Q: The target is a phytanoyl-CoA dioxygenase family protein from Oxalobacteraceae: GSGLHWDVSLAQPMPDKFQGLLYLTDCGHRDGAFHCVPGFHRQLADWLQQLPAGANPRETAEKTLVPQAVPGNAGDFVIWHQALPHCATPNYGNKPRIVQYLTYIPDEHSDHEVWI

The starting design is a 67-residue minibinder: MLRIELSLPVSRMSDEEVERIVRRVAEAFGARRPRAEVDRERNRLVIELLDGNWDLSVVRIPLNLRR

Backbone model:
Amino acid sequence: GSGLHWDVSLAQPMPDKFQGLLYLTDCGHRDGAFHCVPGFHRQLADWLQQLPAGANPRETAEKTLVPQAVPGNAGDFVIWHQALPHCATPNYGNKPRIVQYLTYIPDEHSDHEVWI
Amino acid sequence: MLRIELSLPVSRMSDEEVERIVRRVAEAFGARRPRAEVDRERNRLVIELLDGNWDLSVVRIPLNLRR
């Protein structure tokens, strides 16, 4: 599969929260750059409703959604909506991939008790 | 409100460099009056955005940490 995943529950409605990383080295398309499906946060609720009964949304996303690279230079900060599926690809380049993950900031909405 | 917590070497940055980072992050969200908490001992910067565009999908923000 694509490796696309979410680090949060998919229970609806999802609050607007963000996650991020800081590139510590230059990362091109082949250097293990961050990937996501831009704009998918707007589609997620409908997409979940359209899944076949019993389908696993995380497995379905990995098999059917197509990631797009978000390359960057050292010192670039990438922020994404928590509802975006994301991943990193293997680093095929000559440069080490060094990134810093950020703790996403909780808002005043609580997580739902059901993890999807 | 959006609270963004960054691990940055703020212990080695001027106030002007920190302000530039805060402004760039705020501009990406369209936020007009960001607040910041700077912890130089722990190298943490917390940016609070009281307004902004919460429908952003993904954005890449140059922070210009190299000079």
């Amino acid at each position: 599969g694509s490796g696309l995943h979410w680090d949060v529950s998919l229970a609806q409605p999802m609050p607007d929260k963000f996650q991020g990383l800081l590139y510590l080295t230059d990362c091109g398309h082949r250097d293990g750059a961050f990937h996501c499906v831009p704009g998918f946060h707007r589609q997620l609720a409908d997409w979940l409703q359209q899944l076949p009964a019993g389908a696993n949304p995380r497995e379905t996303a990995e098999k059917t959604l197509v990631p797009q690279a978000v390359p960057g230079n050292a010192g670039d900060f990438v922020i994404w909506h928590q509802a975006l599926p994301h991943c990193a690809t293997p680093n095929y380049g000559n440069k080490p991939r060094i990134v810093q993950y950020l703790t996403y900031i909780p808002d005043e909405h609580s997580d739902h008790e059901v993890w999807i | 409100m959006l609270r963004i917590e960054l691990s940055l070497p703020v212990s080695r940055m001027s106030d002007e460099e920190v302000e530039r980072i805060v402004r760039r992050v705020a501009e990406a969200f369209g936020a007009r009056r960001p607040r910041a908490e700077v912890d130089r001992e722990r190298n943490r910067l917390v940016i609070e955005l009281l307004d902004g565009n919460w429908d952003l999908s993904v954005v890449r923000i140059p922070l210009n940490l190299r000079r």

How does it sit?

A: The binder's fourth strand pairs with the target strand carrying F77 and I79. The preceding binder loop reaches target H41 and R42, while the binder's first strand and helix cover target F18, F77 and I79. All structures and outcomes here are computed, not measured, and real binding may differ.

Q: The first trial is I4V. Binder I4, in the first strand, rests on target F77. What happens?

A: The variant is expected to be a weaker binder. Valine keeps no steady target contact, probably because it is one carbon shorter.

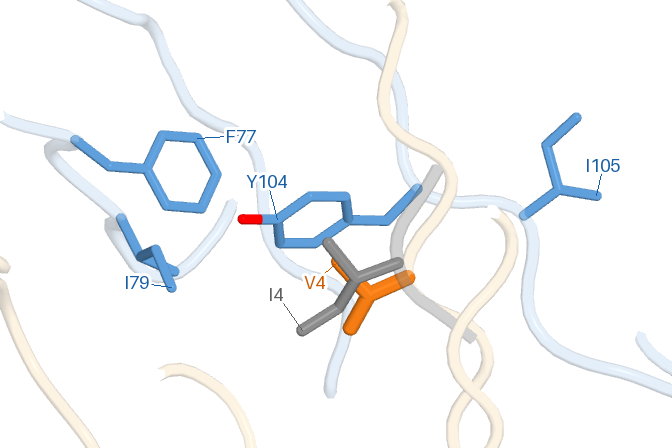
I4V near target F77 and I79, with the old side chain gray, the new one orange and target residues blue. Here and below, any dashes link polar atoms that lie close in one sampled model; the text follows the consensus of the predictions, so the two can differ.

Q: What about S57V? This loop serine shares a backbone hydrogen bond with target H81.

A: A much weaker binder is expected, with no reliable placement on the target. Branched valine may distort the loop that makes this bond.

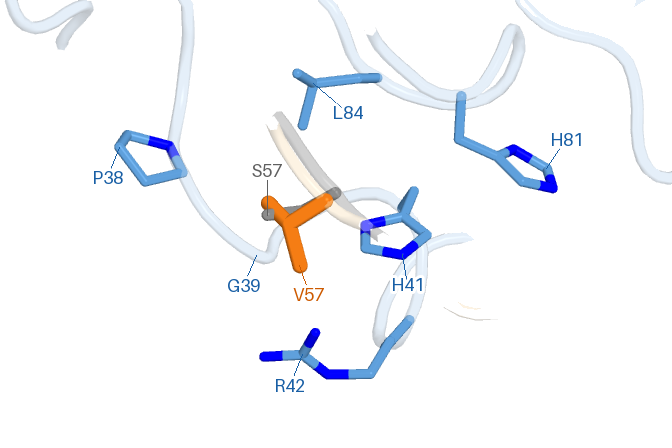
S57V near target G39, H81 and L84.

Q: Nearby, binder D55 hydrogen-bonds to target H41 and R42 and forms a salt bridge with R42. How does D55W fare?

A: It is expected to bind far more weakly, and its pose is uncertain. Tryptophan adds bulk and removes the negative charge that probably suits R42.

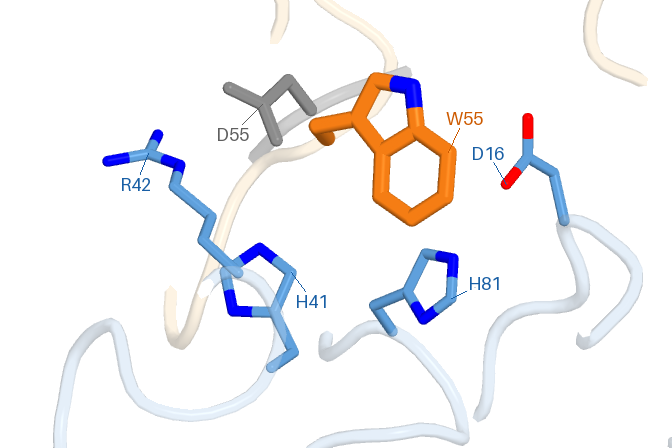
D55W beside target H41 and R42.

Q: And P62I, where the fourth-strand proline only grazes target G75 and D76?

A: The prediction is a much weaker binder with no settled pose. Such faint contacts don't explain that, though proline may help shape the backbone.

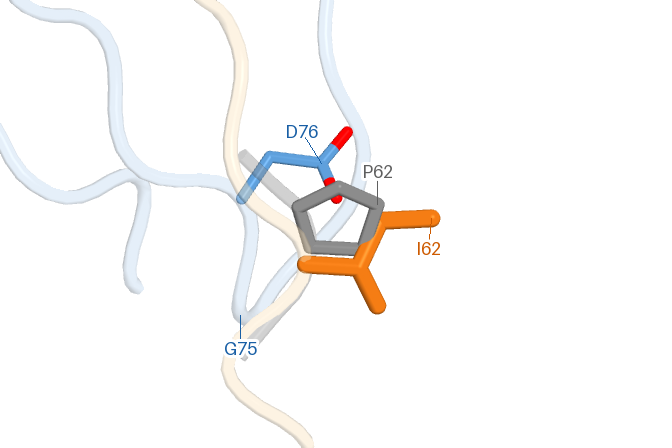
P62I beside target G75 and D76.

Q: V58Q changes a fourth-strand valine nestled against target C36, P38, W80 and L84. What follows?

A: Expected binding is far weaker, and no clear complex emerges. A longer, polar side chain probably suits this hydrophobic patch poorly.

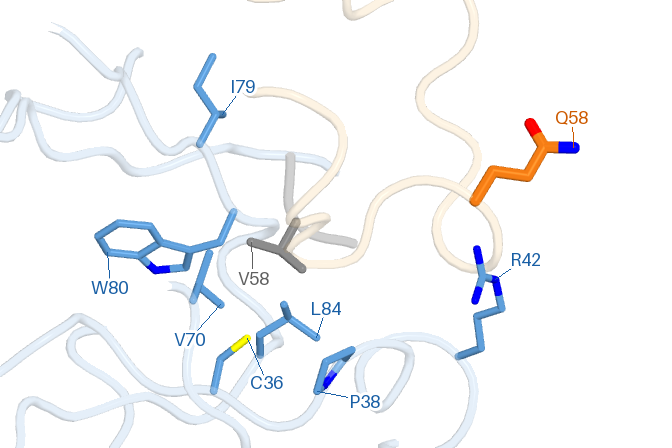
V58Q laid onto the earlier design's pose, near target C36, P38, W80 and L84.

Q: On that strand, R60 forms a salt bridge with target D76, touches V78 and hydrogen-bonds to the backbone of P71. What does R60Y do?

A: It gives a much weaker predicted binder that cannot be placed confidently. Losing the positive charge beside D76 is a likely cause.

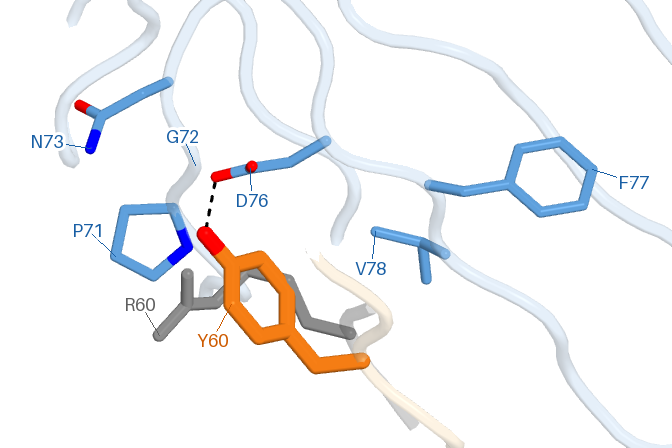
R60Y near target P71, D76 and V78.

Q: Next come I4F, E5F, D55I and I61M together. Binder I4 touches target F77, E5 brushes target L102 and T103, and D55 holds target H41 and R42. Fourth-strand I61 bonds to target F77's backbone and lies against F77 and I79.

A: This is expected to be a far weaker binder, with no dependable pose. Losing D55's salt bridge may contribute, but no mutation is isolated.

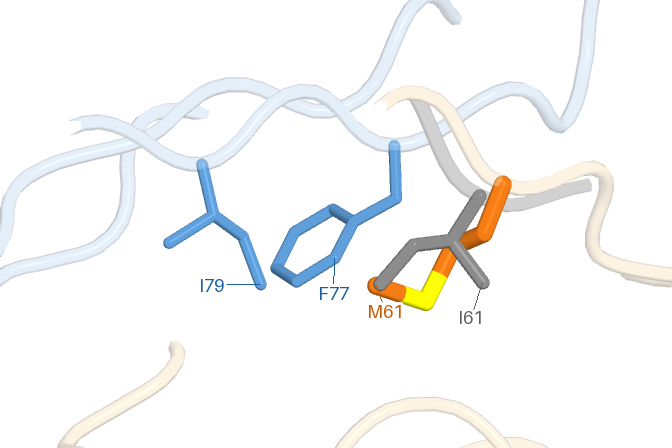
I61M beside target F77 and I79.

Q: What of E5D, I47V, D55Y and P62G? Binder I47, in the third strand, has no steady target contact, E5 and P62 have faint ones, and D55 pairs with target R42.

A: Predicted binding is much weaker and the placement unclear. Lost charge at 55 or a looser backbone at 62 could each matter.

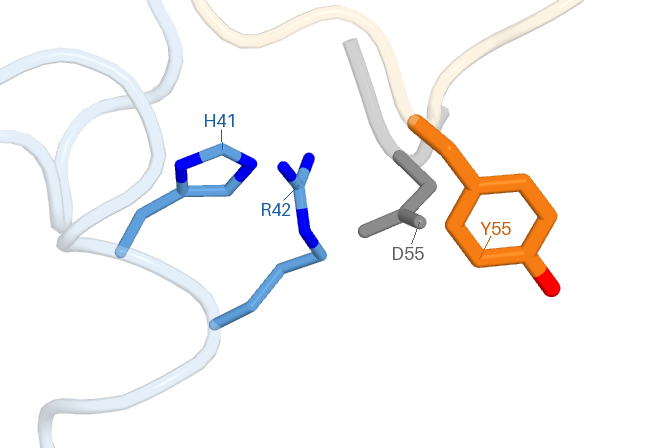
D55Y beside target H41 and R42.

Q: R60E reverses the charge that pairs with target D76. The result?

A: A far weaker binder is predicted, without a trustworthy pose. Glutamate probably repels D76, and both replacements at 60 suggest that positive charge helps.

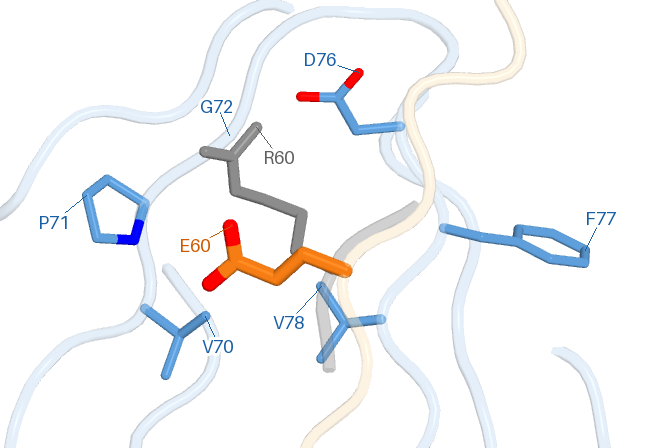
R60E near target P71, D76 and V78.

Q: How about E5Q, L6K, F29S and I61M? First-strand L6 leans on target F77, helix residue F29 on target F18 and I79, and I61 on target F77 and I79, while E5 is peripheral.

A: Together they are expected to make a much weaker binder, with its position unresolved. Polar residues at 6 and 29 may cover this hydrophobic surface badly, though the effects cannot be separated.

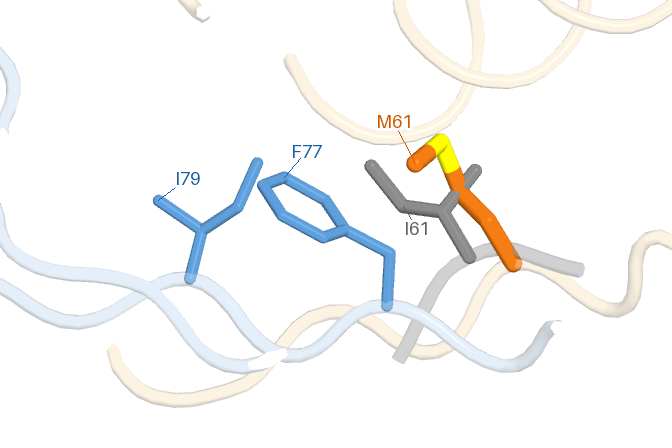
I61M with target F77 and I79.

Q: I4L, F29L, I61L and L65F all stay hydrophobic. The first three original residues cover target F18, F77 and I79 between them, and loop residue L65 meets target L22 and G75. What comes of that?

A: Binding is predicted to be far weaker, with no convincing pose. Shape seems to matter as well as hydrophobicity, but at which position is unknown.

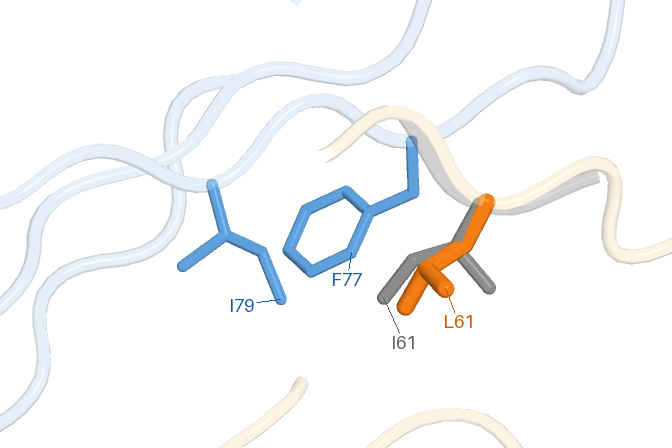
I61L beside target F77 and I79.

Q: And F29V alone, replacing the ring that lies on target F18 and I79?

A: It is expected to be a stronger binder and becomes the best design so far, the first mutation carried forward. V29 has no steady target contact, so contacts don't explain the gain. Perhaps the bulky ring fits imperfectly.

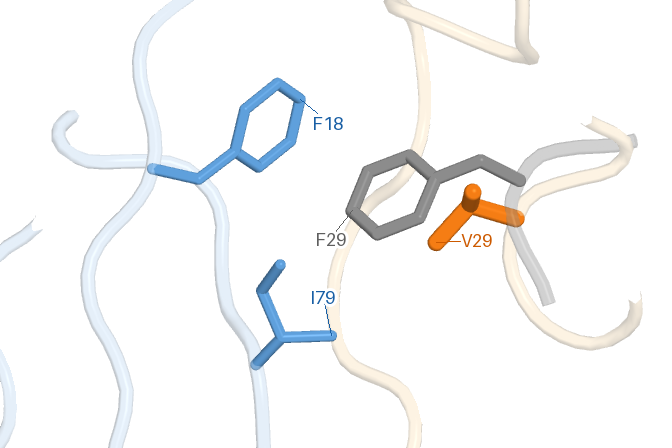
F29V near target F18 and I79.

Q: On that design, L2I changes a first-strand leucine touching target F18. How does it compare?

A: It is expected to be a much weaker binder. Isoleucine still touches F18, so the contacts offer no explanation. Branching nearer the backbone may fit less well.

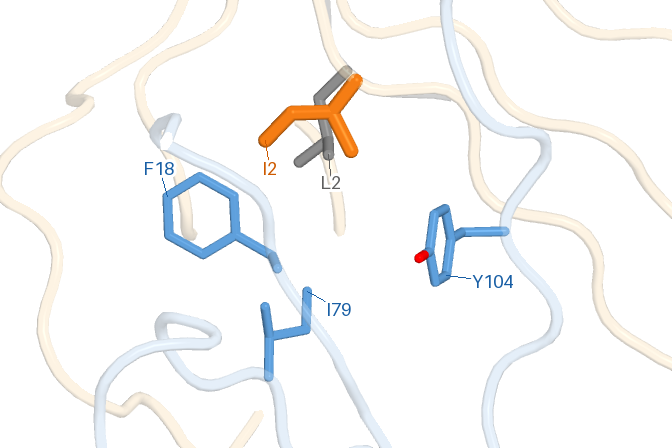
L2I near target F18, I79 and Y104.

Q: What about L6F, S7P, L56P and V59K? Binder L6 touches target F77, S7 skims target L22, loop residue L56 rests on target F18, and V59 pairs backbones with target I79.

A: The expectation is a far weaker binder, lacking a reliable pose. The prolines could disrupt the first strand and the loop, but neither is tested alone.

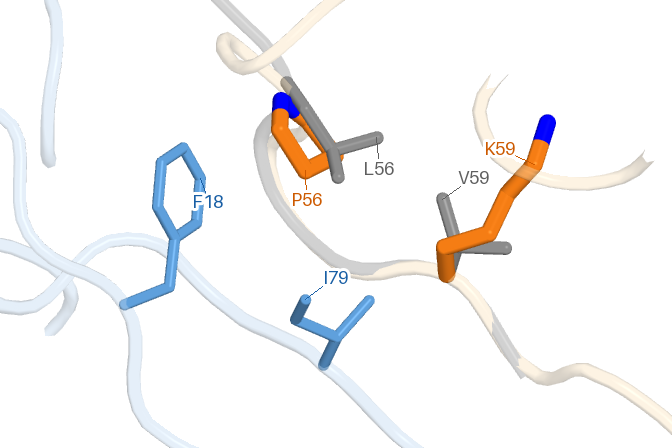
L56P and V59K near target F18 and I79.

Q: And V29M, L56I, V59K and N64G? Binder V29 lacks steady target contact, L56 meets target F18, V59 bonds to target I79, and loop residue N64 grazes target G75.

A: This combination is expected to be a stronger binder and becomes the best design so far. M29 reaches target F18 and I79, and K59 keeps the backbone bond. I56 only brushes target F18, H41 and H81, G64 has no steady contact, and binder L2 gains contact with target T103. Flexible methionine may fill the space more comfortably than a ring, but the credit belongs to the set.

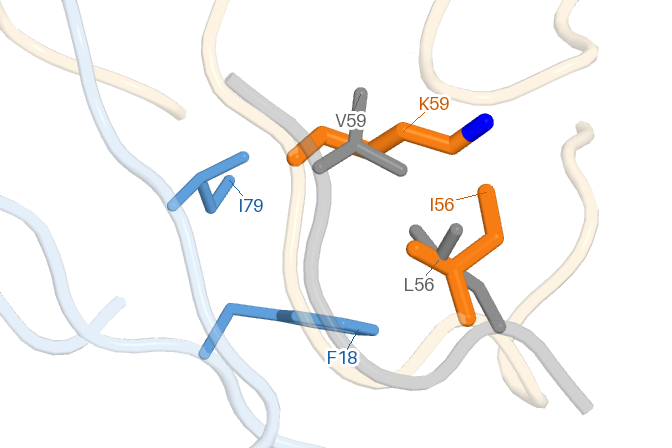
L56I and V59K near target F18 and I79.

Q: From there, what do L2V, S57M, V58L and P62G do? Binder L2 touches target F18 and T103, and S57 hydrogen-bonds to the backbones of target G39 and H81 and touches L84. V58 sits against target C36, P38, W80 and L84, while P62 skims target G75 and D76.

A: They yield a much weaker predicted binder with no clear pose. Larger residues at 57 and 58 may crowd the interface, although any of the four could contribute.

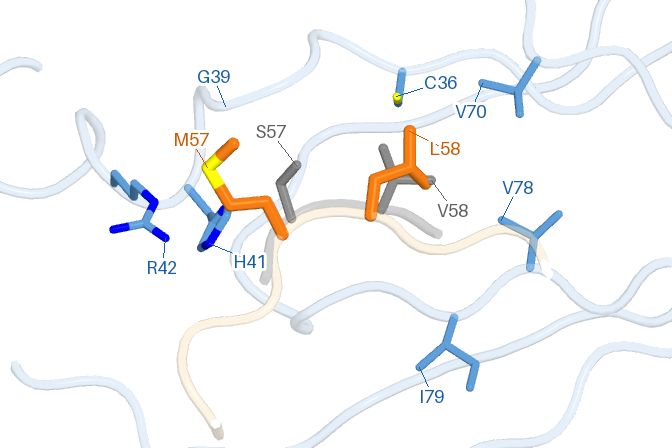
S57M and V58L near target C36, G39, H41 and R42.

Q: Which design is best overall?

A: The one carrying F29M, L56I, V59K and N64G relative to the start. It is expected to be a far stronger binder than the starting design, and its interface is confidently predicted: MLRIELSLPVSRMSDEEVERIVRRVAEAMGARRPRAEVDRERNRLVIELLDGNWDISVKRIPLGLRR

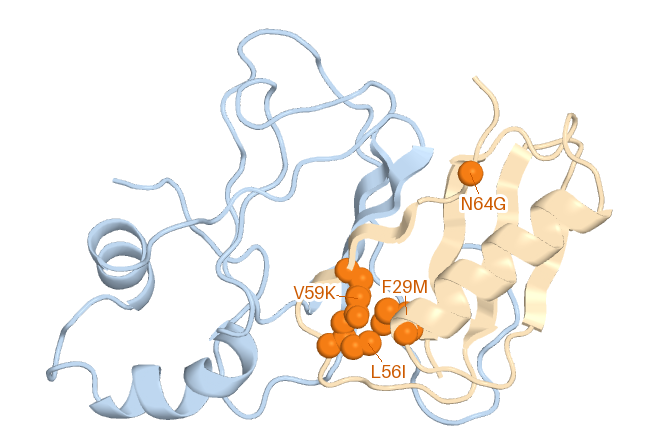
The final complex, with the target pale blue, the binder pale orange and side chains that differ from the start as orange spheres.

Q: So what does this target want from a binder?

A: The predictions favor backbone pairing from binder positions 57, 59, 61 and 63 to target H81, I79, F77 and G75. Around that, they favor aspartate at 55 for target R42, arginine at 60 for target D76, a small serine at 57, valine at 58 against target W80, and proline at 62.

Over target F18, F77 and I79, they favor hydrophobic binder residues: leucine at 2 and isoleucine at 4, alongside the retained L6 and I61. Position 29 does better with valine than phenylalanine, and best with methionine accompanied by I56, K59 and G64.

They argue against removing either salt bridge, putting polar glutamine at 58, or assuming that similar hydrophobic side chains are interchangeable.